Substitutions in a minibinder against a YbaK/EbsC family protein

A tyrosine on a strand near the amino terminus of the target, a YbaK/EbsC family protein from Candidatus Faecousia sp., lay in the middle of the site, offering a binder its backbone, ring and hydroxyl group. All structures and effects described here were computed, and none was confirmed by experiment.

Target sequence: MNEAEILDYLTTHGIDYEYQCHPAVLTMDEAERLALPHPECEARNLFVRESRTHRYFLLTAHARVDLKAFSRQQGLRSLSFASADELREILWLETGAVTPLALLNAPDVTLYLDEALLGSRIAVHPNTNTATVWLQTADLVSLLRTQCVPVVAVPFPCLA

Starting 64-residue binder: LELEIKDPNLKPVMFDVTRKASGRVTVTVFLRDLEGEIHTQELSRRMTARELREYIAQIKRRMQ

In silico complex, binder last:
């Protein structure tokens, strides 16, 4: 799904959202310089691969994740970041556009969602790094589960 | 539904959309004048998904 298809999908499913088109954002520092709205809704999205099993996960967290502690906590093998090629092949995303909305087309990828995010809105890319969407985190979870995306909401071991 | 910019010297540089489950959409277009000052123009009405998609496309074309 491209950006327009994501917005159509949110609209037709009756989701309350905000959307902004902006210059490309590759880092959190770039987002801060653009003064994007609702900085308290920012989240970190990590596309990771489990060793030996070659399972892929998306991790969405409120802060930097201690991946070693996370893998231990969830009973997973060692996790490493997926390559740009894996991001493109599995999620159909370019670098800098990692988002849980991409899982609507990749239901074999499990979303691990930080429970700290459930009480608020979340800022996510609509499959492009030139736009941002804000929606209730609970609506995001419901939407993904309706499309049979596995969503596991747990506490995340985040760094300060 | 057509995007109308009252002053031809204003160029869209950014825009926001707020979409409510009721079908109400608010679009705010940020427009730069020849002196670099930012102006805003807002439209709020009910829109279908198709109408919203087409309106966004019109804004993006003007941002070129």
């Amino acid at each position: 799904m491209n950006e327009a298809e994501i917005l159509d999908y949110l609209t037709t499913h009756g989701i309350d959202y905000e959307y902004q088109c902006h210059p490309a954002v590759l880092t959190m520092d770039e987002a801060e310089r653009l003064a994007l709205p609702h900085p308290e809704c920012e989240a970190r999205n990590l596309f990771v691969r489990e060793s030996r099993t070659h399972r892929y996960f998306l991790l969405t967290a409120h802060a930097r994740v201690d991946l070693k502690a996370f893998s231990r906590q969830q009973g997973l093998r060692s996790l490493s970041f997926a390559s740009a090629d894996e991001l493109r092949e599995i999620l159909w995303l370019e670098t800098g556009a990692v988002t849980p909305l991409a899982l609507l087309n990749a239901p074999d990828v499990t979303l691990y969602l930080d429970e700290a995010l459930l009480g608020s809105r979340i800022a996510v890319h609509p499959n492009t790094n030139t736009a941002t969407v804000w929606l209730q985190t609970a609506d995001l979870v419901s939407l993904l589960r309706t499309q049979c995306v596995p969503v596991v909401a747990v506490p995340f071991p985040c760094l300060a | 539904l057509e995007l109308e910019i009252k002053d031809p010297n204003l160029k869209p540089v950014m825009f926001d959309v707020t979409r409510k489950a009721s079908g109400r959409v608010t679009v705010t277009v940020f427009l730069r004048d020849l002196e670099g000052e930012i102006h805003t123009q807002e439209l709020s009405r009910r829109m279908t998904a198709r109408e919203l998609r087409e309106y966004i496309a019109q804004i993006k074309r003007r941002m070129q």

The binder's first strand ran alongside the target's, with binder Phe15, Val17 and Arg19 forming backbone hydrogen bonds to target Cys21, Tyr19 and Tyr17, respectively. From the binder's helix, Ala49 touched target Thr11, Arg53 formed a salt bridge with target Asp8, and Lys60 reached target Glu3 and Tyr19. Each step was compared with the parent sequence, the best design up to that point.

The first step changed binder Arg19 to Leu and Ala21 to Thr, and was predicted to weaken binding greatly. Arg19 had lain against target Thr11 and Tyr17, while Ala21, in the adjoining loop, had met target Gly14 and Asp16. The variant could not be placed reliably on the target, so there were no new contacts to interpret, and both substitutions were discarded.

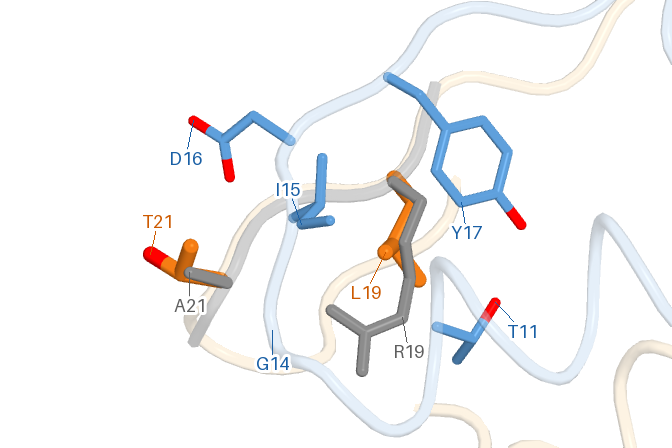
Binder Arg19 to Leu and Ala21 to Thr near target Thr11, Gly14, Asp16 and Tyr17, with old side chains gray, new ones orange and target residues blue. Only one of the repeated predictions is pictured each time, with dashes for its possible hydrogen bonds; the description keeps to bonds found in a majority of the models.

With Met14 to Tyr and Phe15 to Ala in its first strand, the binder performed worse than the parent sequence in the prediction. Position 14 moved from target Gln20 to His22. Ala15 kept the backbone bond to target Cys21 but lacked the ring that had covered target Tyr19 and Cys21, a plausible cost, although the two substitutions were not separated.

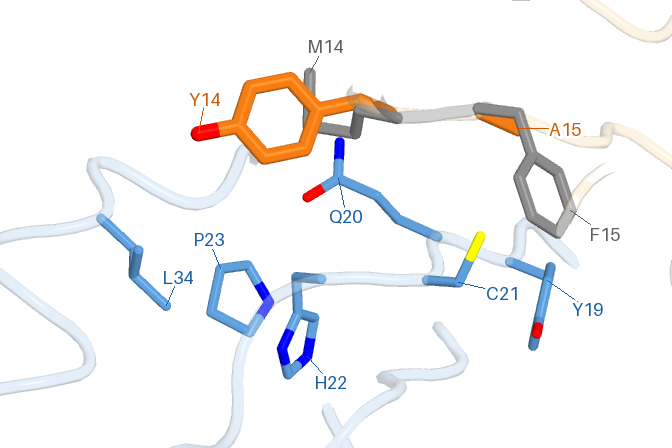
Binder Met14 to Tyr and Phe15 to Ala beside target Tyr19, Gln20, Cys21 and His22.

Given Ala49 to Arg and Arg53 to Trp in the binder's helix, predicted binding dropped. Arg49 took over the salt bridge to target Asp8, and Trp53 rested against target Ala4. The hydrogen bonds from binder Arg19 to target Thr11 and from binder Lys60 to target Tyr19 disappeared, suggesting that the extra bulk had shifted the fit.

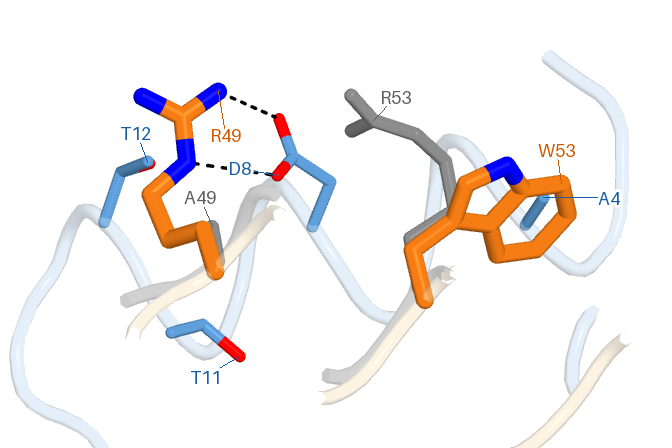
Binder Ala49 to Arg and Arg53 to Trp facing target Ala4, Asp8, Thr11 and Thr12.

For Arg53 to Glu with Lys60 to Arg, both in the binder's helix, computed binding was sharply down. No trustworthy arrangement of the complex emerged. A glutamate facing target Asp8 could have been repelled, but the arginine replacing the partner of target Glu3 and Tyr19 may also have contributed.

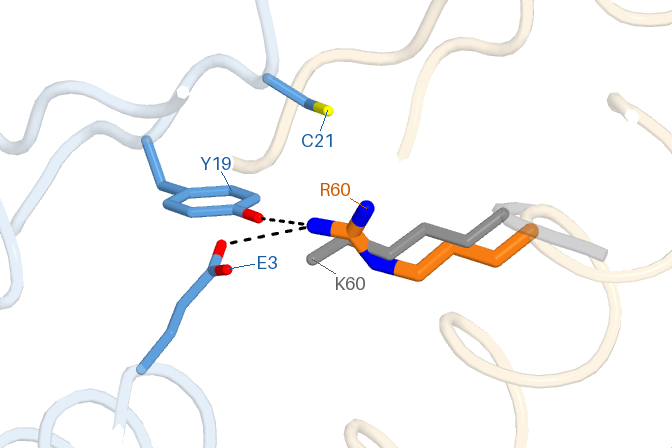
Binder Lys60 to Arg near target Glu3, Tyr19 and Cys21.

Following Thr18 to Ile in the binder's first strand, the modelled complex showed greatly improved binding. Both side chains lay against target Glu18. Isoleucine suits a strand and may have covered the glutamate's carbon stem better, though the contacts did little to explain so large a gain. Binder Arg19 even lost its hydrogen bond to target Thr11, and binder Asp16 came close to the like charge of target Glu18. This variant became the parent sequence.

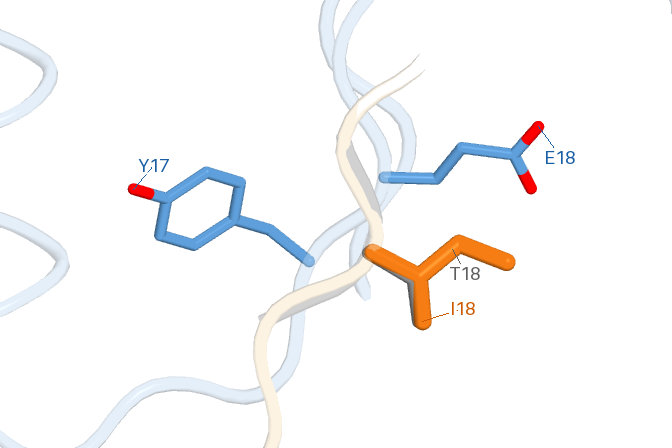
Binder Thr18 to Ile beside target Tyr17 and Glu18.

In the computational screen, binder Lys20 to Asp was predicted to weaken binding severely. Old and new residues of this strand position only grazed target Asp16. Reversing the charge near that acid may have been unfavorable, and farther away binder Ile56 and Lys60 lost their contacts with target Tyr19.

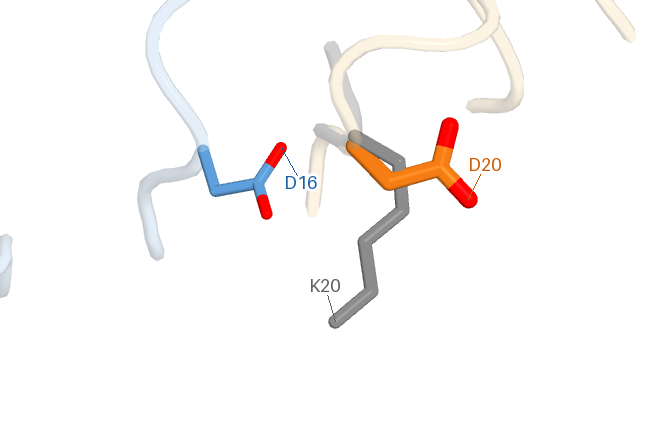
Binder Lys20 to Asp near target Asp16.

The binder carrying Val17 to Ile and Arg53 to Tyr was predicted to perform worse than the parent sequence. Ile17 preserved the backbone bond and side-chain contact with target Tyr19, while Tyr53 traded the salt bridge with target Asp8 for contact with target Ala4. Binder Ile56 came away from target Tyr19, so either larger residue might have displaced the helix.

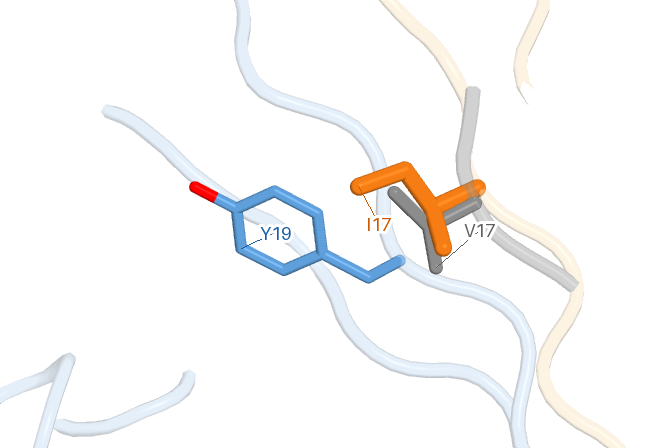
Binder Val17 to Ile against target Tyr19.

With binder Lys20 to Arg, computed binding fell steeply. Arginine, like lysine, scarcely reached target Asp16. Its neighbor Arg19 gained hydrogen bonds to the backbone of target Thr11 and Ile15, while binder Asp16 let go of target Gln20. Since both keeping and reversing the charge had fared badly, charge alone could not explain the preference for lysine, and the contacts gave no clear reason.

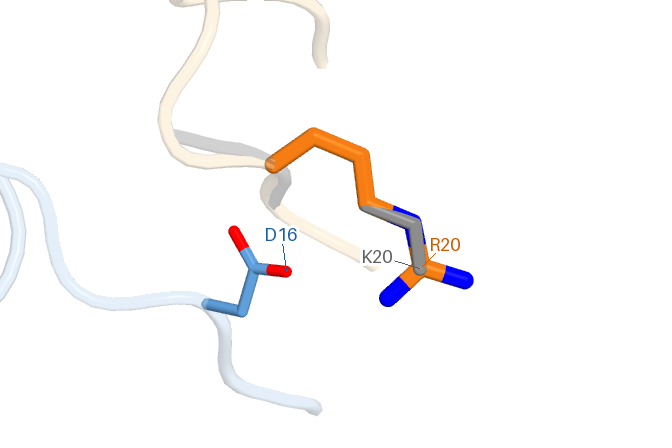
Binder Lys20 to Arg near target Asp16.

For Leu52 to Ala in the binder's helix, predicted binding was down. Leucine had lightly brushed target Thr11 and Tyr17, and alanine made no lasting contact. Binder Arg19 gained a hydrogen bond to target Thr11 and binder Lys20 a salt bridge with target Asp16, but these apparently did not make up for the missing hydrophobic side chain.

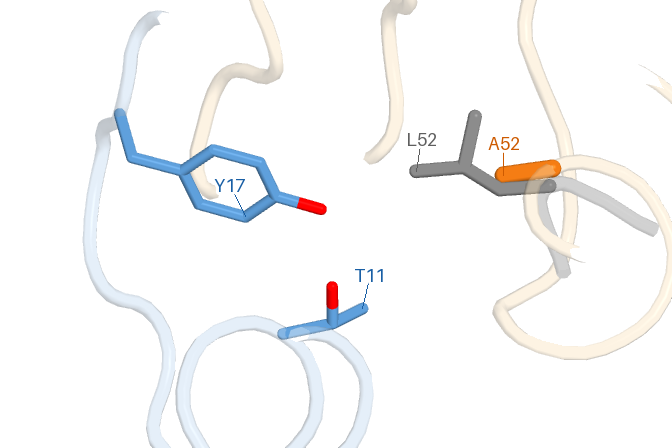
Binder Leu52 to Ala opposite target Thr11 and Tyr17.

After Asp16 to Asn in the binder's first strand, the complex showed improved binding in the prediction. The aspartate had hydrogen-bonded to target Gln20 while sitting near the negative charge of target Glu18. Asparagine, similar in shape but neutral and able to donate hydrogen bonds, bonded to both. Relief of the repulsion was the likely benefit, and Asn16 joined Ile18 in the parent sequence.

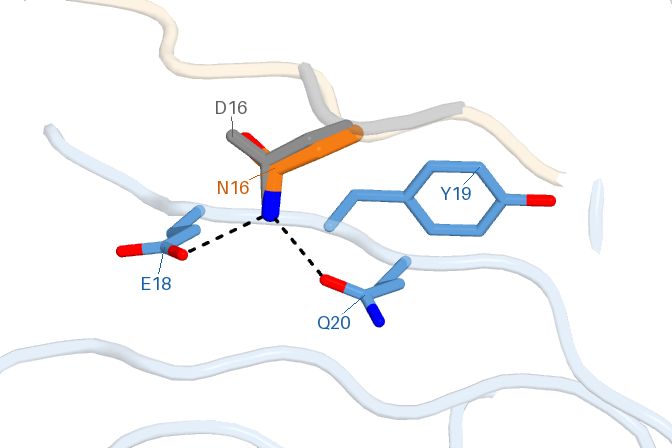
Binder Asp16 to Asn across from target Glu18, Tyr19 and Gln20.

Binder Ala21 to Lys was predicted to leave binding about unchanged. The loop kept its contact with target Gly14 and its backbone hydrogen bond to target Asp16. Lysine also leaned against that aspartate but formed no salt bridge, so the longer side chain seemed to add little. Alanine was retained.

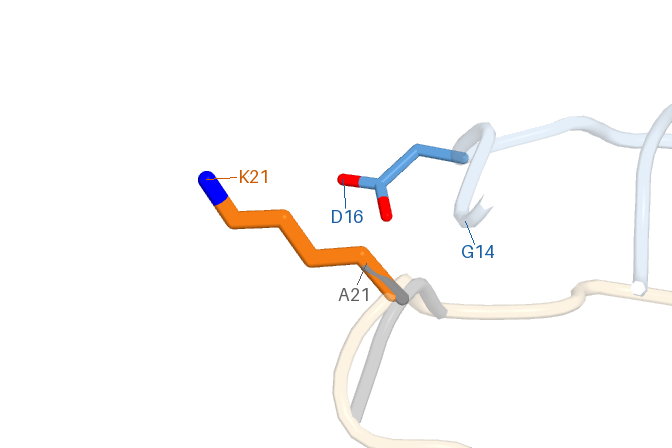
Binder Ala21 to Lys beside target Gly14 and Asp16.

Against the target, the binder with Ala21 to Leu and Ile56 to Val was computed to perform far worse than the parent sequence. Leu21 kept the backbone bond to target Asp16 but left target Gly14. In the helix, the shorter Val56 lost isoleucine's faint contact with target Leu7 and Tyr19, and binder Lys60 stopped bonding to that tyrosine. The loop, the helix or both could have been responsible.

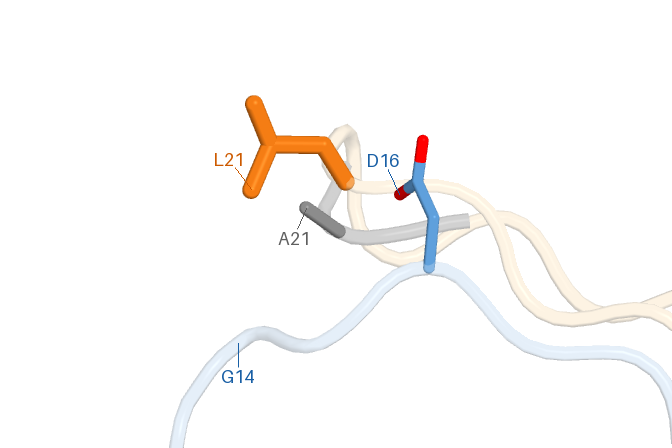
Binder Ala21 to Leu beside target Gly14 and Asp16.

Given binder Ala21 to Pro and Ala49 to Glu, predicted binding dropped a long way. Proline, which has no backbone amide hydrogen, touched target Asp16 without the former hydrogen bond and lost target Gly14. Glu49 left target Thr11 for Thr12 and Asp8, bringing negative charges together. Each offered a reasonable explanation, and the step could not distinguish them.

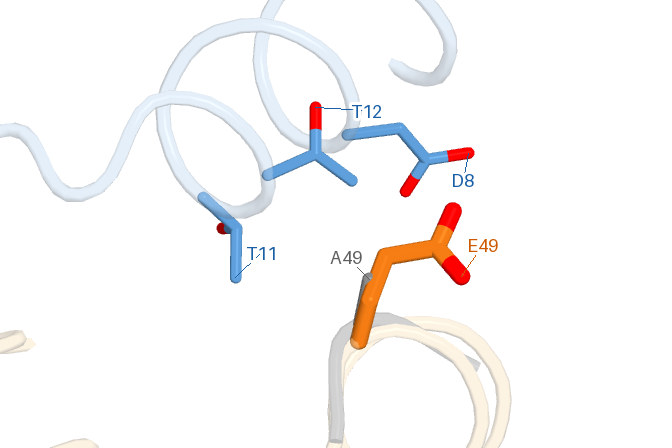
Binder Ala49 to Glu near target Asp8, Thr11 and Thr12.

For binder Ile18 to Trp with Lys60 to Val, modelled binding was far down. Tryptophan stayed against target Glu18 and extended to target Arg121. Valine, short and uncharged, gave up the salt bridge to target Glu3 and the hydrogen bond to target Tyr19. That was the more visible loss, though a cost from replacing Ile18 could not be excluded.

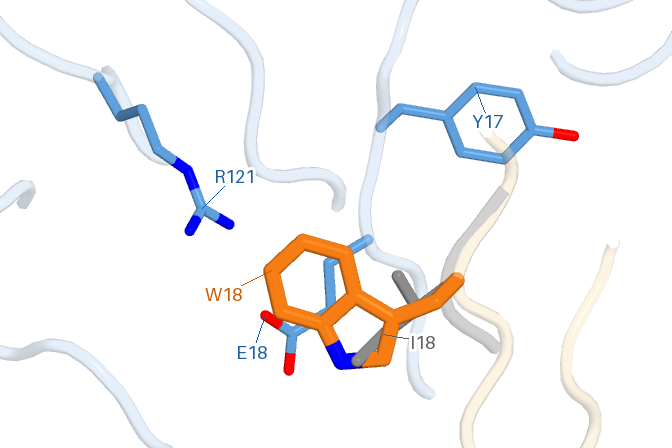
Binder Ile18 to Trp near target Tyr17, Glu18 and Arg121.

Following binder Val29 to Ile and Ile56 to Met, the complex showed improved predicted binding. Position 29, in the second strand, had no persistent target contact before or after. The longer, flexible Met56 settled against target Leu7 and Tyr19, which isoleucine had only skimmed, and binder Met14 and Met63 gained contact with target Cys21. Better filling of this hydrophobic patch was plausible, but Ile29 might have helped through the binder's fold. Both entered the parent sequence.

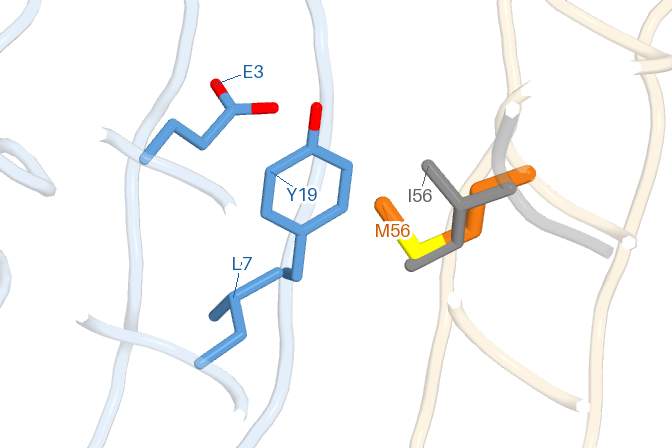
Binder Ile56 to Met facing target Glu3, Leu7 and Tyr19.

In the screen, Arg53 to Ser in the binder's helix was predicted to leave binding much as it was. The salt bridge to target Asp8 vanished, and serine found no stable partner. The bridge therefore seemed dispensable here, so its loss alone was a poor explanation for the earlier variants with Trp, Glu or Tyr at this position. Arg53 stayed.

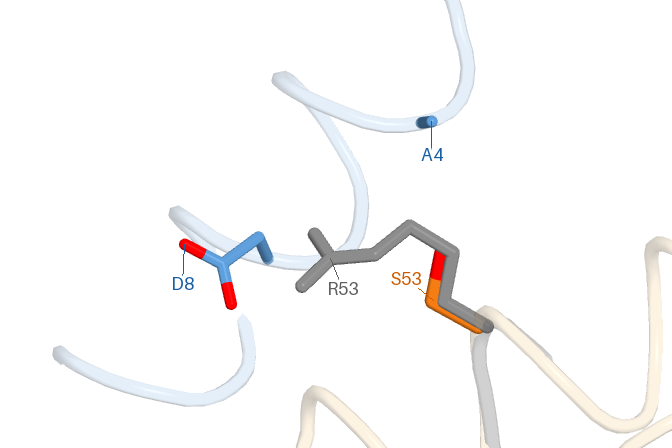
Binder Arg53 to Ser opposite target Ala4 and Asp8.

The binder with Met14 to Trp and Asn16 to Leu was expected to perform far worse than the parent sequence. Trp14 touched target Gln20 but no longer Cys21, and Leu16 could not reproduce asparagine's hydrogen bonds to target Glu18 and Gln20. Between them, binder Phe15 lost its backbone bond to target Cys21, suggesting that the pair had loosened this end of the strand.

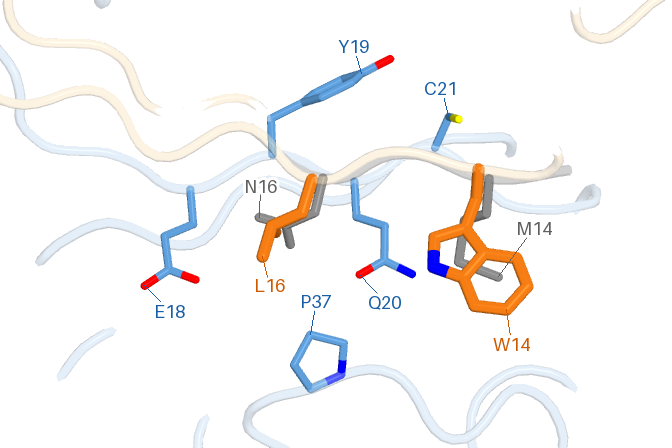
Binder Met14 to Trp and Asn16 to Leu along target Glu18, Tyr19, Gln20 and Cys21.

With binder Asn16 to Ser and Arg19 to Tyr, computed binding stayed roughly level. Serine touched target Gln20 but lost asparagine's hydrogen bonds. Tyrosine kept arginine's contacts with target Thr11 and Tyr17, reached target Ile15, and hydrogen-bonded to the backbone of target Thr11. A gain may have offset a loss, or both substitutions may have been neutral. Neither was kept.

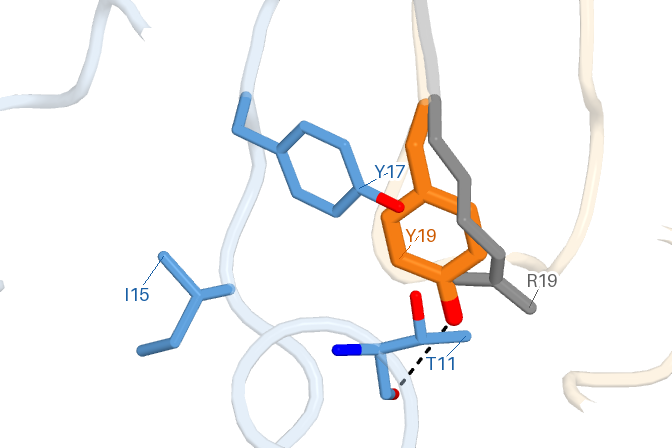
Binder Arg19 to Tyr beside target Thr11, Ile15 and Tyr17.

For Leu52 to Tyr in the binder's helix, predicted binding was down. Where leucine had just brushed target Tyr17, the new ring lay against it and formed a hydrogen bond. However, binder Met14, Phe15 and Ala49 lost contact with target Cys21, Tyr19 and Thr11, respectively. With alanine also unfavorable, this position appeared to need a side chain of intermediate size.

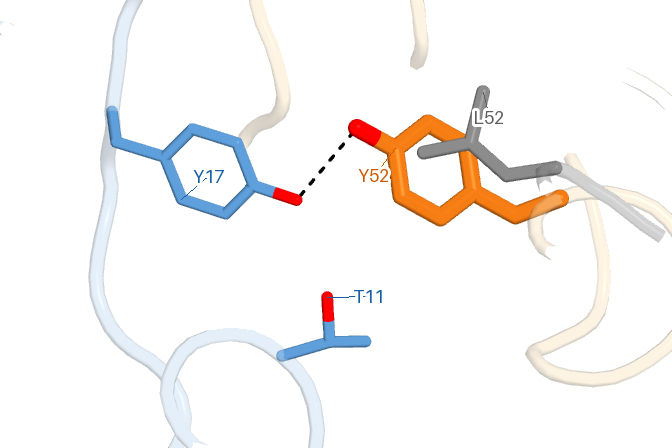
Binder Leu52 to Tyr opposite target Thr11 and Tyr17.

The best design carried Asp16 to Asn, Thr18 to Ile, Val29 to Ile and Ile56 to Met. It was predicted to bind far better than the starting binder, with a confidently modelled interface.

Final binder: LELEIKDPNLKPVMFNVIRKASGRVTVTIFLRDLEGEIHTQELSRRMTARELREYMAQIKRRMQ

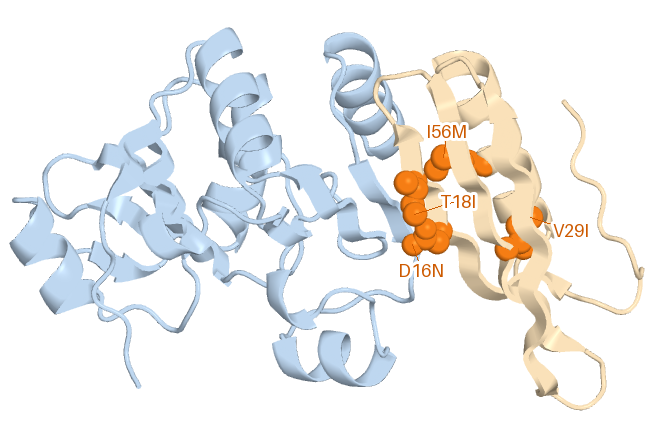
The final complex, with the target pale blue, the binder pale orange and side chains that differ from the start shown as orange spheres.

Overall, the predictions favored a binder strand paired with the backbone of target Tyr17, Tyr19 and Cys21 through positions 19, 17 and 15, with the loop backbone at 21 bonded to target Asp16. Along that strand they favored isoleucine at 18 against target Glu18, and a neutral polar residue at 16 facing target Glu18 and Gln20. Position 19 accepted arginine or, alongside Ser16, tyrosine, and position 21 accepted alanine or lysine.

Around target Tyr19, the favored arrangement was hydrophobic cover from binder Phe15, Val17 and Met56, the last also reaching target Leu7, with Lys60 bonding to the tyrosine and to target Glu3. Binder Met14 and Met63 flanked target Cys21, and Ile29 supported no direct contact. Lysine at 20 and leucine at 52 were preferred despite hardly meeting the target, whereas the salt bridge from 53 appeared optional.

The predictions argued against acidic binder residues near target Asp8, Asp16 or Glu18. They also disfavored large aromatics at 14, 18, 52 and 53, proline at 21, and shortened side chains at 15, 52, 56 and 60, although, apart from position 52, these were tried only in paired substitutions. A new hydrogen bond or salt bridge was no guarantee of better predicted binding, particularly when contacts elsewhere gave way.